# Fitting an antibody to a Streptomyces PASTA domain

A surface that mixes acids, bases and small nonpolar patches poses a chemical problem: a binder must cover the nonpolar parts without stripping water from charges that it cannot pair. Such a site, spread over the helix, strands and loops of a PASTA domain-containing protein from Streptomyces, was the target for an antibody Fv.

Target sequence: MRKGPILTLATVIALLALSQHAGKQTAELPDLHGMTLRRAQLTAREAGFRQLAGEDALGRHRVPLAGTHWTVCSQQPPPARHGITTLVTVRVVKTNERCPNPLTVGR

Starting Fv: VH: EVQLVESGAEVKKPGSSVKVSCKASGGTFSGRPMSWVRQAPGQGLEWMGRIYPGSGSTRYAQKFQGRVTITADESTSTAYMELSSLRSEDTAVYYCARREFHGVTDIRDYWGQGTTVTVSS VL: QSALTQPASVSGSLGQSVTISCTGTSSDIGGDDYVSWYQQHPGKAPNLMIYDTNRLSGVSNRFSGSKSGNTASLTISGLQAEDEADYYCSSLTSDLTLVFGGGTKLTVL

A model of the two together, with the target as the first chain:
């Protein structure tokens, strides 16, 4: 049997493929809907995502701060597997506000 | 609509393990947490832990750290809770529970029927 | 113990109001996460009634929730016989774990 060199070449090809894959780490992004902004930040971090930003869902250009009772109405990207460097953006409202219709928000 | 159906009642000896299943139907299984809550006879509710299916991310109550393992199988939409080194005080009803948020005022809370686990010698 | 403190029992007559307290710390009730209130009848799974100050769909407007500092409160007005049950509060902690209160048995006289 003369498969030693072929096996060695296949190993090199496999290692190169693994090296390329290792440079693009992914994680499963949870559904953050209904969480406070702080909980969403902590939950996304727990899942492996490096950055989460909140933005005003009502288009009033307020600056949402964790710990000030903001609630997640929607997220981008949606719950699925994404690269860990993906910026997660949540659209948020204050405690006494209603989540807007997605078709009319921020436009 | 989401429904949660748990596995049947179990009788176990001290020192053994139990694994309770919770099959979800309806809704999206991944991305939303599944929690396990137990209640001993005549006692209050006790949160054991939860899993995010998909990522497999878990959190456990400190009391159960090291004895509880929560897992999920996305292909069957089933969560599992395994409790090891059973003692008589582990006799309880074990619930799975799932909360879905559809809006700040549109919250839907789903509970399994409960699984009675009896630990006796 | 980071468990939330509830009175063991409360009672009230038909038509009266009662308030059930739930006291924790700045890392749970006093944080910015929302408090949940559950009703449980004997032999049944808990039923979520209140999330923060919001009633779930189908929950009577006789039930209301409030929070001040490290204490959350459930108020039940116009007591009815079917309100006789156990009531639990819960809160998410800063470590993304959940805690329940010890439970309160409500007796309707």
């Amino acid at each position: 049997m003369r498969k030693g060199p072929i096996l060695t070449l296949a190993t090199v090809i496999a290692l190169l493929a693994l090296s390329q894959h290792a440079g693009k780490q992914t994680a499963e992004l949870p559904d953050l809907h209904g969480m406070t902004l702080r909980r969403a930040q902590l939950t996304a971090r727990e899942a492996g995502f490096r950055q989460l930003a909140g933005e005003d869902a009502l288009g009033r250009h307020r600056v949402p701060l964790a710990g000030t009772h903001w609630t997640v109405c929607s997220q981008q990207p949606p719950p699925a597997r994404h690269g860990i460097t993906t910026l997660v953006t949540v659209r948020v409202v204050k405690t006494n506000e209603r989540c807007p219709n997605p078709l009319t928000v921020g436009r | 609509e989401v429904q949660l159906v748990e596995s049947g009642a179990e009788v176990k000896k001290p020192g053994s393990s139990v694994k309770v299943s919770c099959k979800a139907s309806g809704g999206t299984f991944s991305g939303r947490p599944m929690s396990w809550v137990r209640q001993a006879p005549g006692q209050g509710l006790e949160w054991m832990g939860r899993i995010y299916p998909g990522s497999g991310s878990t959190r456990y109550a400190q009391k159960f750290q090291g004895r509880v393992t929560i897992t999920a199988d996305e292909s069957t939409s089933t969560a599992y809770m395994e409790l090891s080194s059973l003692r008589s005080e582990d006799t309880a009803v074990y619930y799975c529970a799932r909360r879905e948020f559809h809006g700040v005022t549109d919250i839907r809370d789903y509970w399994g029927q409960g699984t009675t686990v009896t630990v006796s010698s | 113990q980071s468990a939330l403190t509830q009175p063991a029992s409360v009672s009230g007559s038909l038509g009266q109001s009662v308030t059930i307290s739930c006291t924790g710390t700045s890392s749970d009730i006093g944080g910015d996460d929302y408090v949940s209130w559950y009703q449980q009848h004997p032999g049944k799974a808990p039923n979520l009634m209140i999330y923060d100050t919001n009633r779930l769909s189908g929950v009577s407007n006789r039930f209301s929730g409030s929070k001040s500092g490290n204490t959350a409160s459930l108020t039940i007005s116009g007591l009815q016989a079917e309100d006789e049950a156990d009531y639990y509060c819960s809160s998410l902690t800063s470590d993304l774990t959940l805690v329940f209160g010890g439970g309160t048995k409500l007796t309707v006289l």

All structures and effects described here were computed, and none was measured by experiment. Antibody residues are marked heavy or light and numbered sequentially along each chain, not by an antibody convention. Each candidate was made from, and compared with, the best design so far, called the parent sequence.

## Light CDR1 and heavy CDR2

Aspartate in place of light Tyr34 rendered the antibody less potent in predicted binding. The tyrosine had rested against target Thr36 and hydrogen-bonded to target Thr71. Aspartate offered less reach and a charge that is costly to bury, but no reliable pose emerged to show whether either mattered.

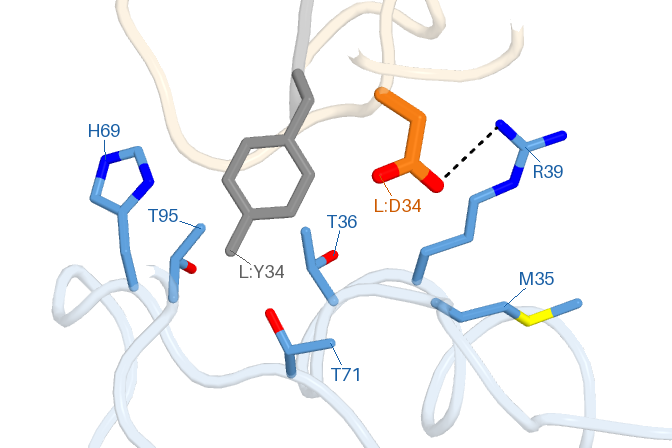
Aspartate in place of light Tyr34 near target Thr36 and Thr71, with the old side chain gray, the new one orange and target residues blue. Here and below, any dashes link polar atoms that lie close in one sampled model; the discussion ignores those that don't recur across predictions.

In our computational screen, alanine in place of heavy Gly54 was predicted to weaken binding. The glycine had only grazed target Glu28. This candidate could not be placed with confidence, so the contacts left the cost of the added methyl group unexplained.

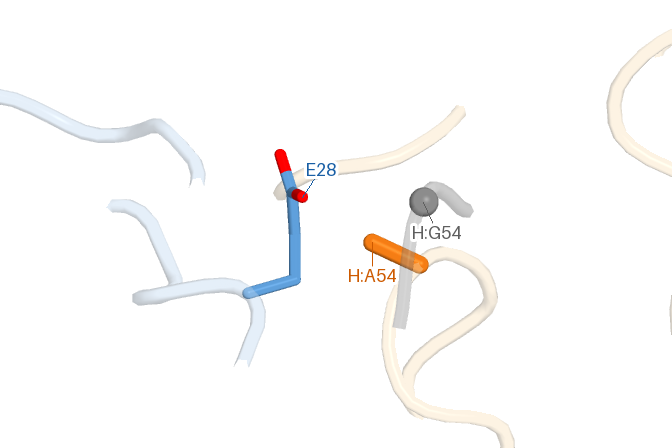
Alanine in place of heavy Gly54, with target Glu28.

What tyrosine in place of heavy Arg50 did to predicted binding was reduce it. The arginine had formed a salt bridge with Glu46 on the target's helix. No dependable pose was found, but a neutral phenol could not balance that acid's charge, which probably explained the decline.

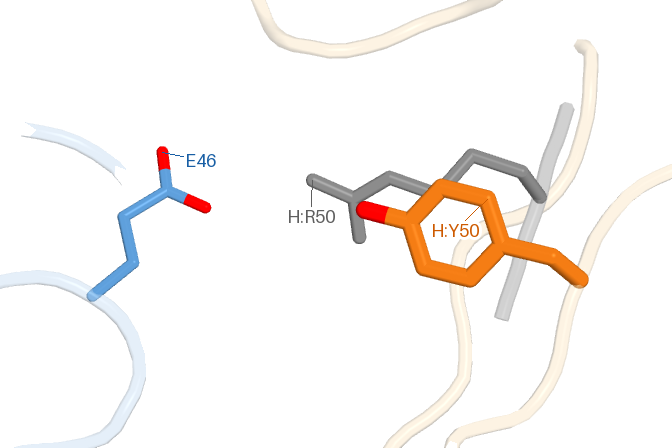
Tyrosine in place of heavy Arg50, with target Glu46.

## Heavy CDR1 and CDR3

The takeaway for tyrosine in place of heavy Gly31 was that predicted binding improved greatly. Glycine had offered only a hydrogen bond between its backbone and that of target Asp31. Tyrosine kept this bond and also lay against target Pro30, Asp31, Pro79 and Ala80. Elsewhere, heavy Arg32 gained a hydrogen bond to the backbone of target His33, and light Asp32 met target His69.

Aromatic rings pair well with proline rings, so covering this largely nonpolar patch was the likely source of the gain. This candidate became the parent sequence.

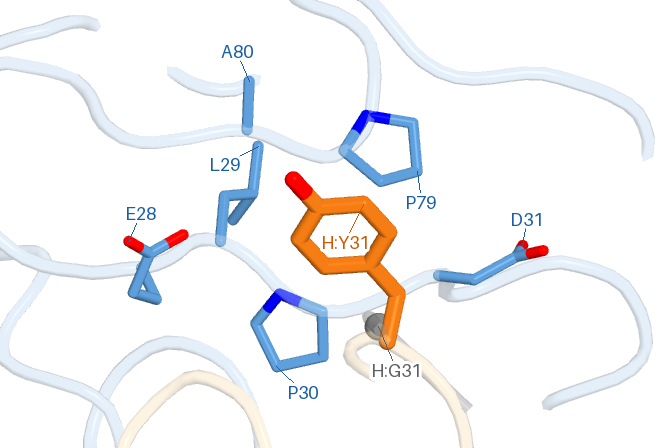
Tyrosine in place of heavy Gly31, with target Pro30, Asp31, Pro79 and Ala80.

Scoring of serine in place of heavy Gly103 put its predicted binding about level with the parent sequence. Neither residue made a lasting contact with the target, so the new hydroxyl apparently had nothing to contribute. Glycine stayed.

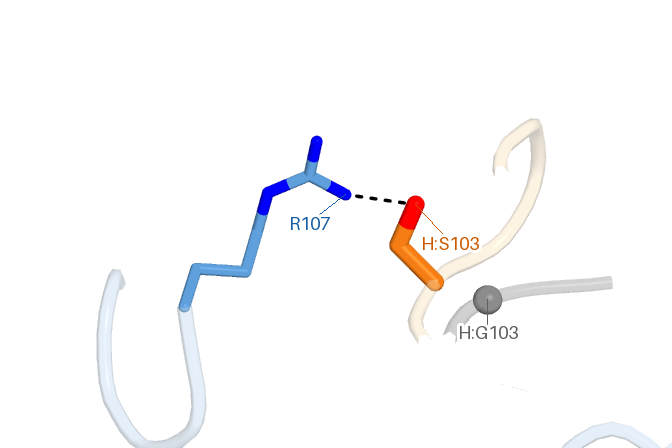
Serine in place of heavy Gly103, with target Arg107.

## Aromatic side chains facing the target's loops

Carrying aspartate in place of light Tyr34, now alongside heavy Tyr31, the antibody was severely impaired in modelled binding. Aspartate still touched target Thr36 but gave up the tyrosine's packing and hydrogen bond with target Thr71. It formed a salt bridge with target Arg39, while light Asp52 gained a hydrogen bond to target His69. A new ion pair therefore did not guarantee a gain, perhaps because it failed to repay the cost of taking water away from the carboxylate.

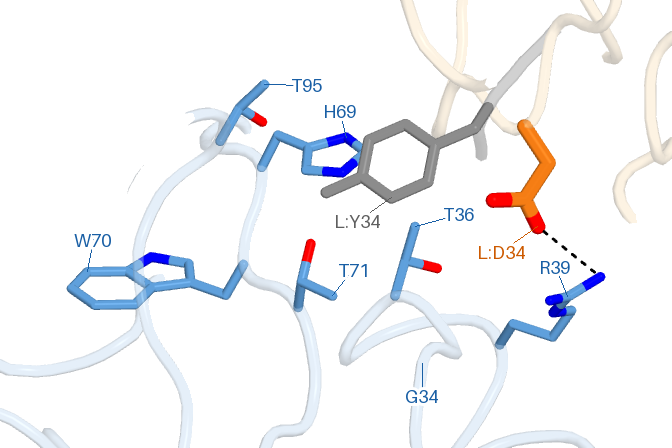
Aspartate in place of light Tyr34, with target Thr36, Arg39, His69 and Thr71.

Leucine in place of heavy Tyr31 left the antibody far less potent in predicted binding. The tyrosine had spanned target Pro30, Asp31, Pro79 and Ala80, whereas the leucine candidate had no trustworthy pose. Hydrophobicity alone seemed insufficient, possibly because a branched side chain could not match a flat ring against the prolines.

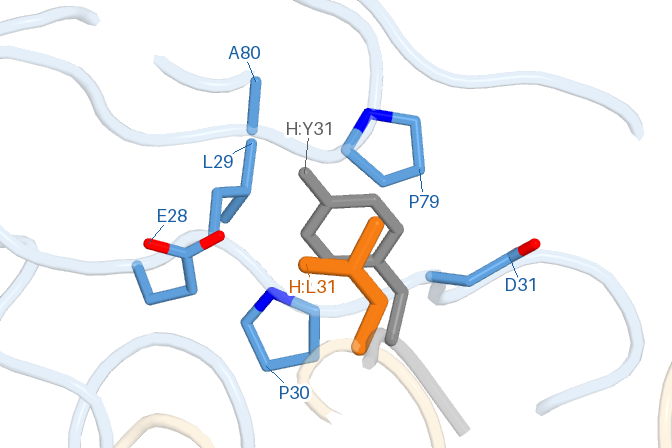
Leucine in place of heavy Tyr31, with target Pro30, Asp31, Pro79 and Ala80.

In the screen, leucine in place of heavy Phe101 was predicted to weaken binding. Phenylalanine had covered target His33 and Gly34, but leucine reached only His33. The hydrogen bonds from heavy Arg32 to the target His33 backbone and from light Thr53 to target Asn96 disappeared, as did the contact of light Asp32 with target His69. Because glycine leaves its backbone exposed, a broad ring plausibly suited this stretch better.

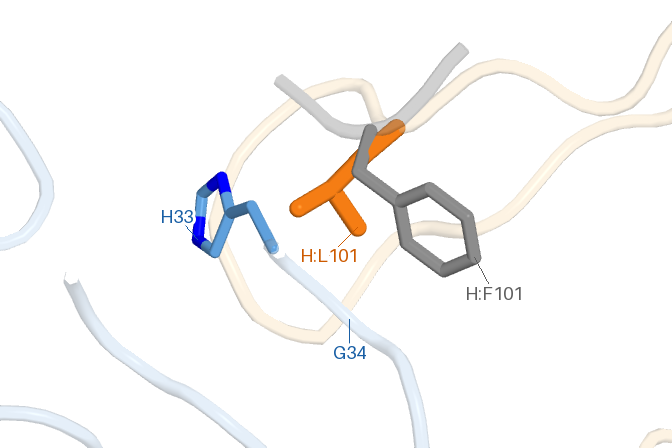
Leucine in place of heavy Phe101, with target His33 and Gly34.

What tryptophan in place of heavy Tyr31 did to computed binding was reduce it sharply. No credible pose replaced the tyrosine's fit against target Pro30 and Pro79. Taken with the leucine result, this suggested a patch selective for size and shape, or for the phenolic hydroxyl, where a larger aromatic ring was no substitute.

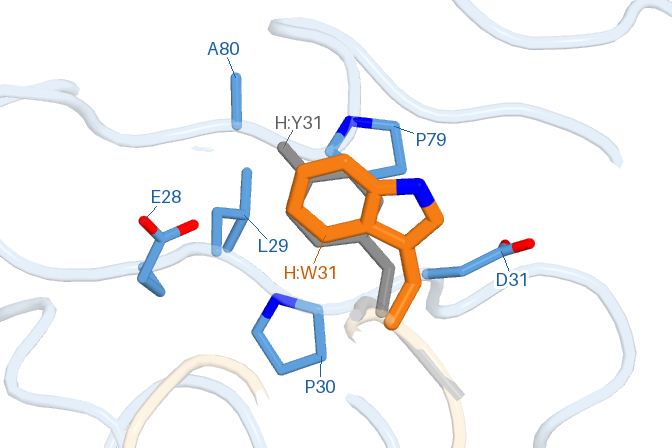
Tryptophan in place of heavy Tyr31, with target Pro30, Asp31, Pro79 and Ala80.

## Around target Glu46 and Thr71

For aspartate in place of heavy Ser57, the takeaway was a steep deterioration in predicted binding. Serine had hydrogen-bonded to target Glu46. The candidate's pose was uncertain, but the mutation exchanged a hydrogen-bond donor for a negative charge beside an acid, making repulsion a reasonable explanation.

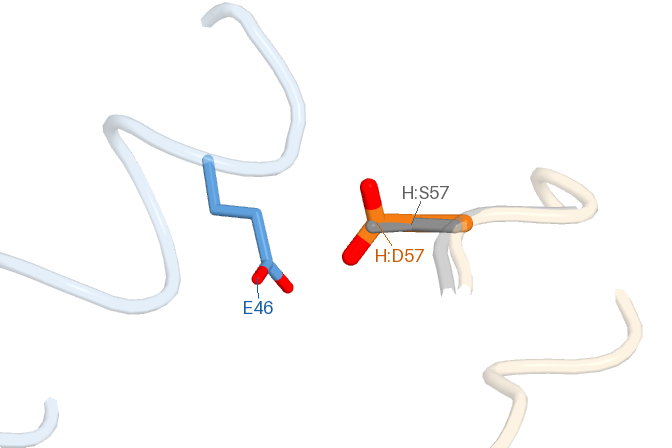
Aspartate in place of heavy Ser57, laid onto the parent sequence's pose beside target Glu46.

Scoring of proline in place of light Tyr34 put it below the parent sequence in predicted binding. Proline only brushed target Thr36 and lost the contacts with target Thr71. Hydrogen bonds from light Asp32 to the target Gly67 backbone and from light Thr53 to target Asn96 also went. With its constrained backbone and missing amide hydrogen, proline may have disturbed the surrounding loop.

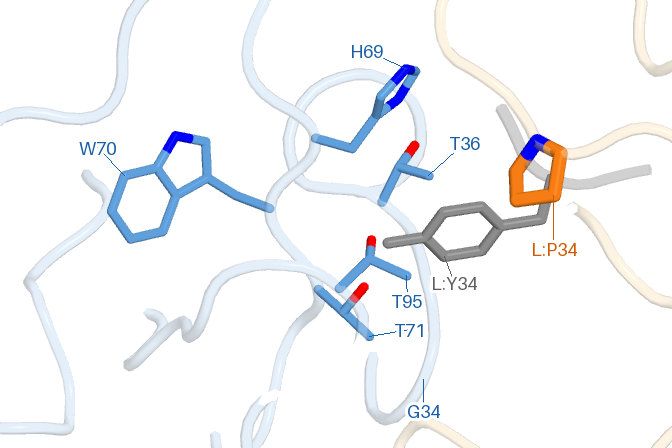
Proline in place of light Tyr34, with target Thr36 and Thr71.

Carrying tyrosine in place of heavy Ser57, the antibody was greatly impaired in computed binding. The ring leaned on target Glu46 without reproducing serine's hydrogen bond. New contacts joined heavy Tyr31 to target Glu28, heavy Tyr52 to target Glu46, and heavy Ser55 to target Ala47. However, heavy Tyr31 lost its backbone bond to target Asp31, and heavy Arg32 lost both its packing on that residue and its bond to the target His33 backbone. Making room for bulk in one loop seemed to unseat its neighbour.

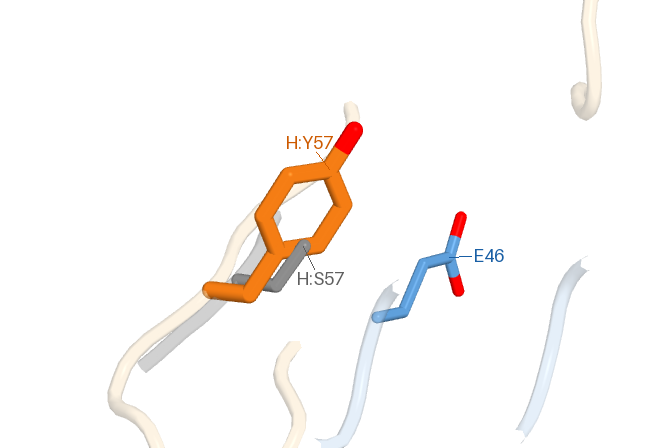
Tyrosine in place of heavy Ser57 beside target Glu46, with the old antibody laid onto the new pose.

Histidine in place of heavy Arg59 rendered the antibody much less potent in predicted binding. Like heavy Arg50, this arginine had formed a salt bridge with target Glu46. Histidine, shorter and mostly uncharged at neutral pH, probably could not sustain it, although no reliable pose was available to check.

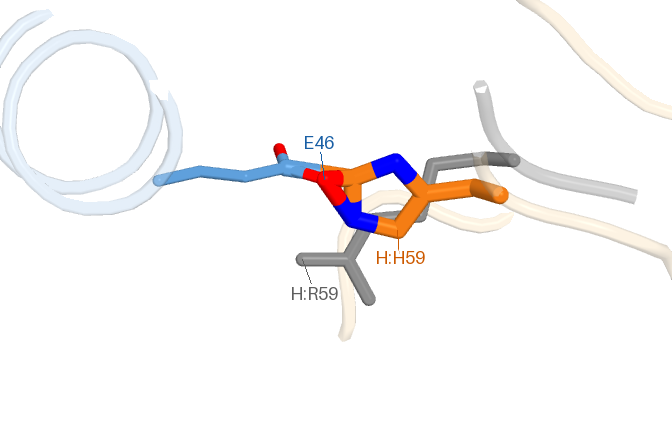
Histidine in place of heavy Arg59, with target Glu46.

In our screen, asparagine in place of light Tyr34 was predicted to leave binding about unchanged. Asparagine scarcely reached target Thr36 and gave up target Thr71, while light Thr53 lost its bond to target Asn96. The tyrosine's contacts thus appeared dispensable, and the aspartate and proline penalties more likely arose from charge and backbone constraint than from removal of the ring. The parent sequence kept its tyrosine.

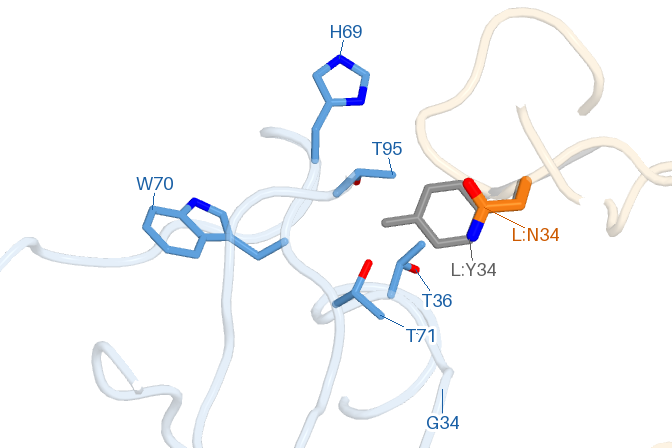
Asparagine in place of light Tyr34, with target Thr36 and Thr71.

What asparagine in place of heavy Arg59 did to modelled binding was cut it drastically. The salt bridge to target Glu46 vanished, asparagine found no stable partner, and the antibody shifted. Heavy Tyr52 picked up target Glu46 and Ala47, and heavy Tyr31 met target Glu28, but Tyr31 lost target Pro79, Ala80 and its backbone bond to Asp31. The long, charged arginine apparently helped hold the whole interface in register.

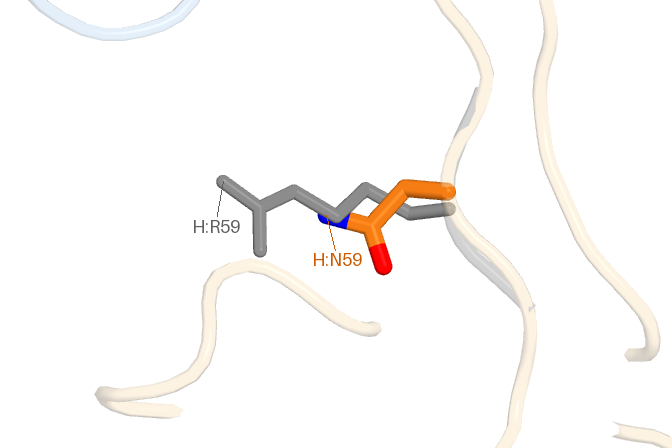
Asparagine in place of heavy Arg59, with the old antibody laid onto the new pose.

## Heavy CDR2 beside target Glu28

The takeaway for alanine in place of heavy Gly54, this time with heavy Tyr31 present, was that predicted binding improved. Where glycine had skimmed target Glu28, alanine settled against it. Heavy Ser55 and Tyr31 also gained packing with that glutamate, and Tyr31 hydrogen-bonded to it. Contacts of heavy Val104 with target Cys99 and of light Asp32 with target His69 were lost.

The same mutation had been unfavorable when heavy position 31 was glycine, the only difference between the two backgrounds. The methyl group and the tyrosine therefore seemed to cooperate around target Glu28, and the alanine was carried forward.

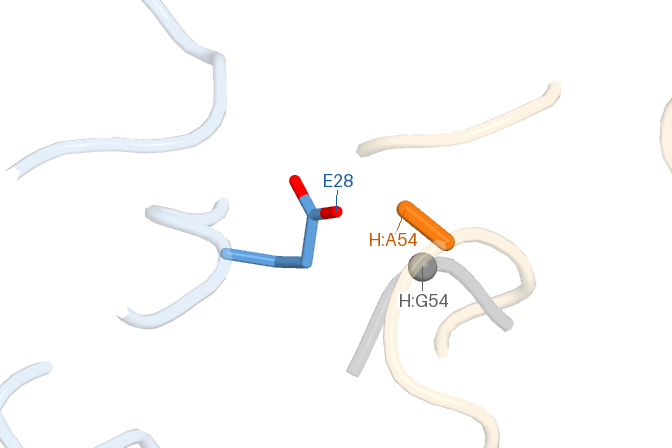
Alanine in place of heavy Gly54, with target Glu28.

## The whole interface

The best design carried tyrosine in place of heavy Gly31 and alanine in place of heavy Gly54. Its interface was modelled with confidence, and its predicted binding was far better than that of the starting Fv.

Final Fv: VH: EVQLVESGAEVKKPGSSVKVSCKASGGTFSYRPMSWVRQAPGQGLEWMGRIYPASGSTRYAQKFQGRVTITADESTSTAYMELSSLRSEDTAVYYCARREFHGVTDIRDYWGQGTTVTVSS VL: QSALTQPASVSGSLGQSVTISCTGTSSDIGGDDYVSWYQQHPGKAPNLMIYDTNRLSGVSNRFSGSKSGNTASLTISGLQAEDEADYYCSSLTSDLTLVFGGGTKLTVL

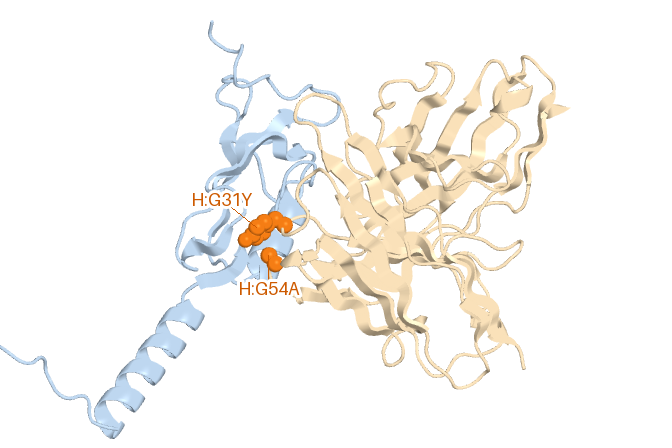
The whole final complex, with the target pale blue, the antibody pale orange and the side chains that differ from the start as orange spheres.

The predictions favored tyrosine at heavy position 31, covering target Pro30, Pro79 and Ala80 while hydrogen-bonding to Glu28 and the Asp31 backbone. Alanine at heavy position 54 was favored only alongside that tyrosine. They also favored arginines at heavy positions 50 and 59 to pair with target Glu46, and phenylalanine at heavy position 101 over target His33 and Gly34. Small, neutral serine was preferred at heavy position 57, although its hydrogen bond was not among the final contacts, and light position 34 accepted either tyrosine or asparagine.

The changes to avoid, by the same predictions, were aspartate at heavy position 57 or light position 34, a bulky ring at the former and proline at the latter. So were leucine or tryptophan at heavy position 31, leucine at heavy position 101, and the loss of either positive charge facing target Glu46.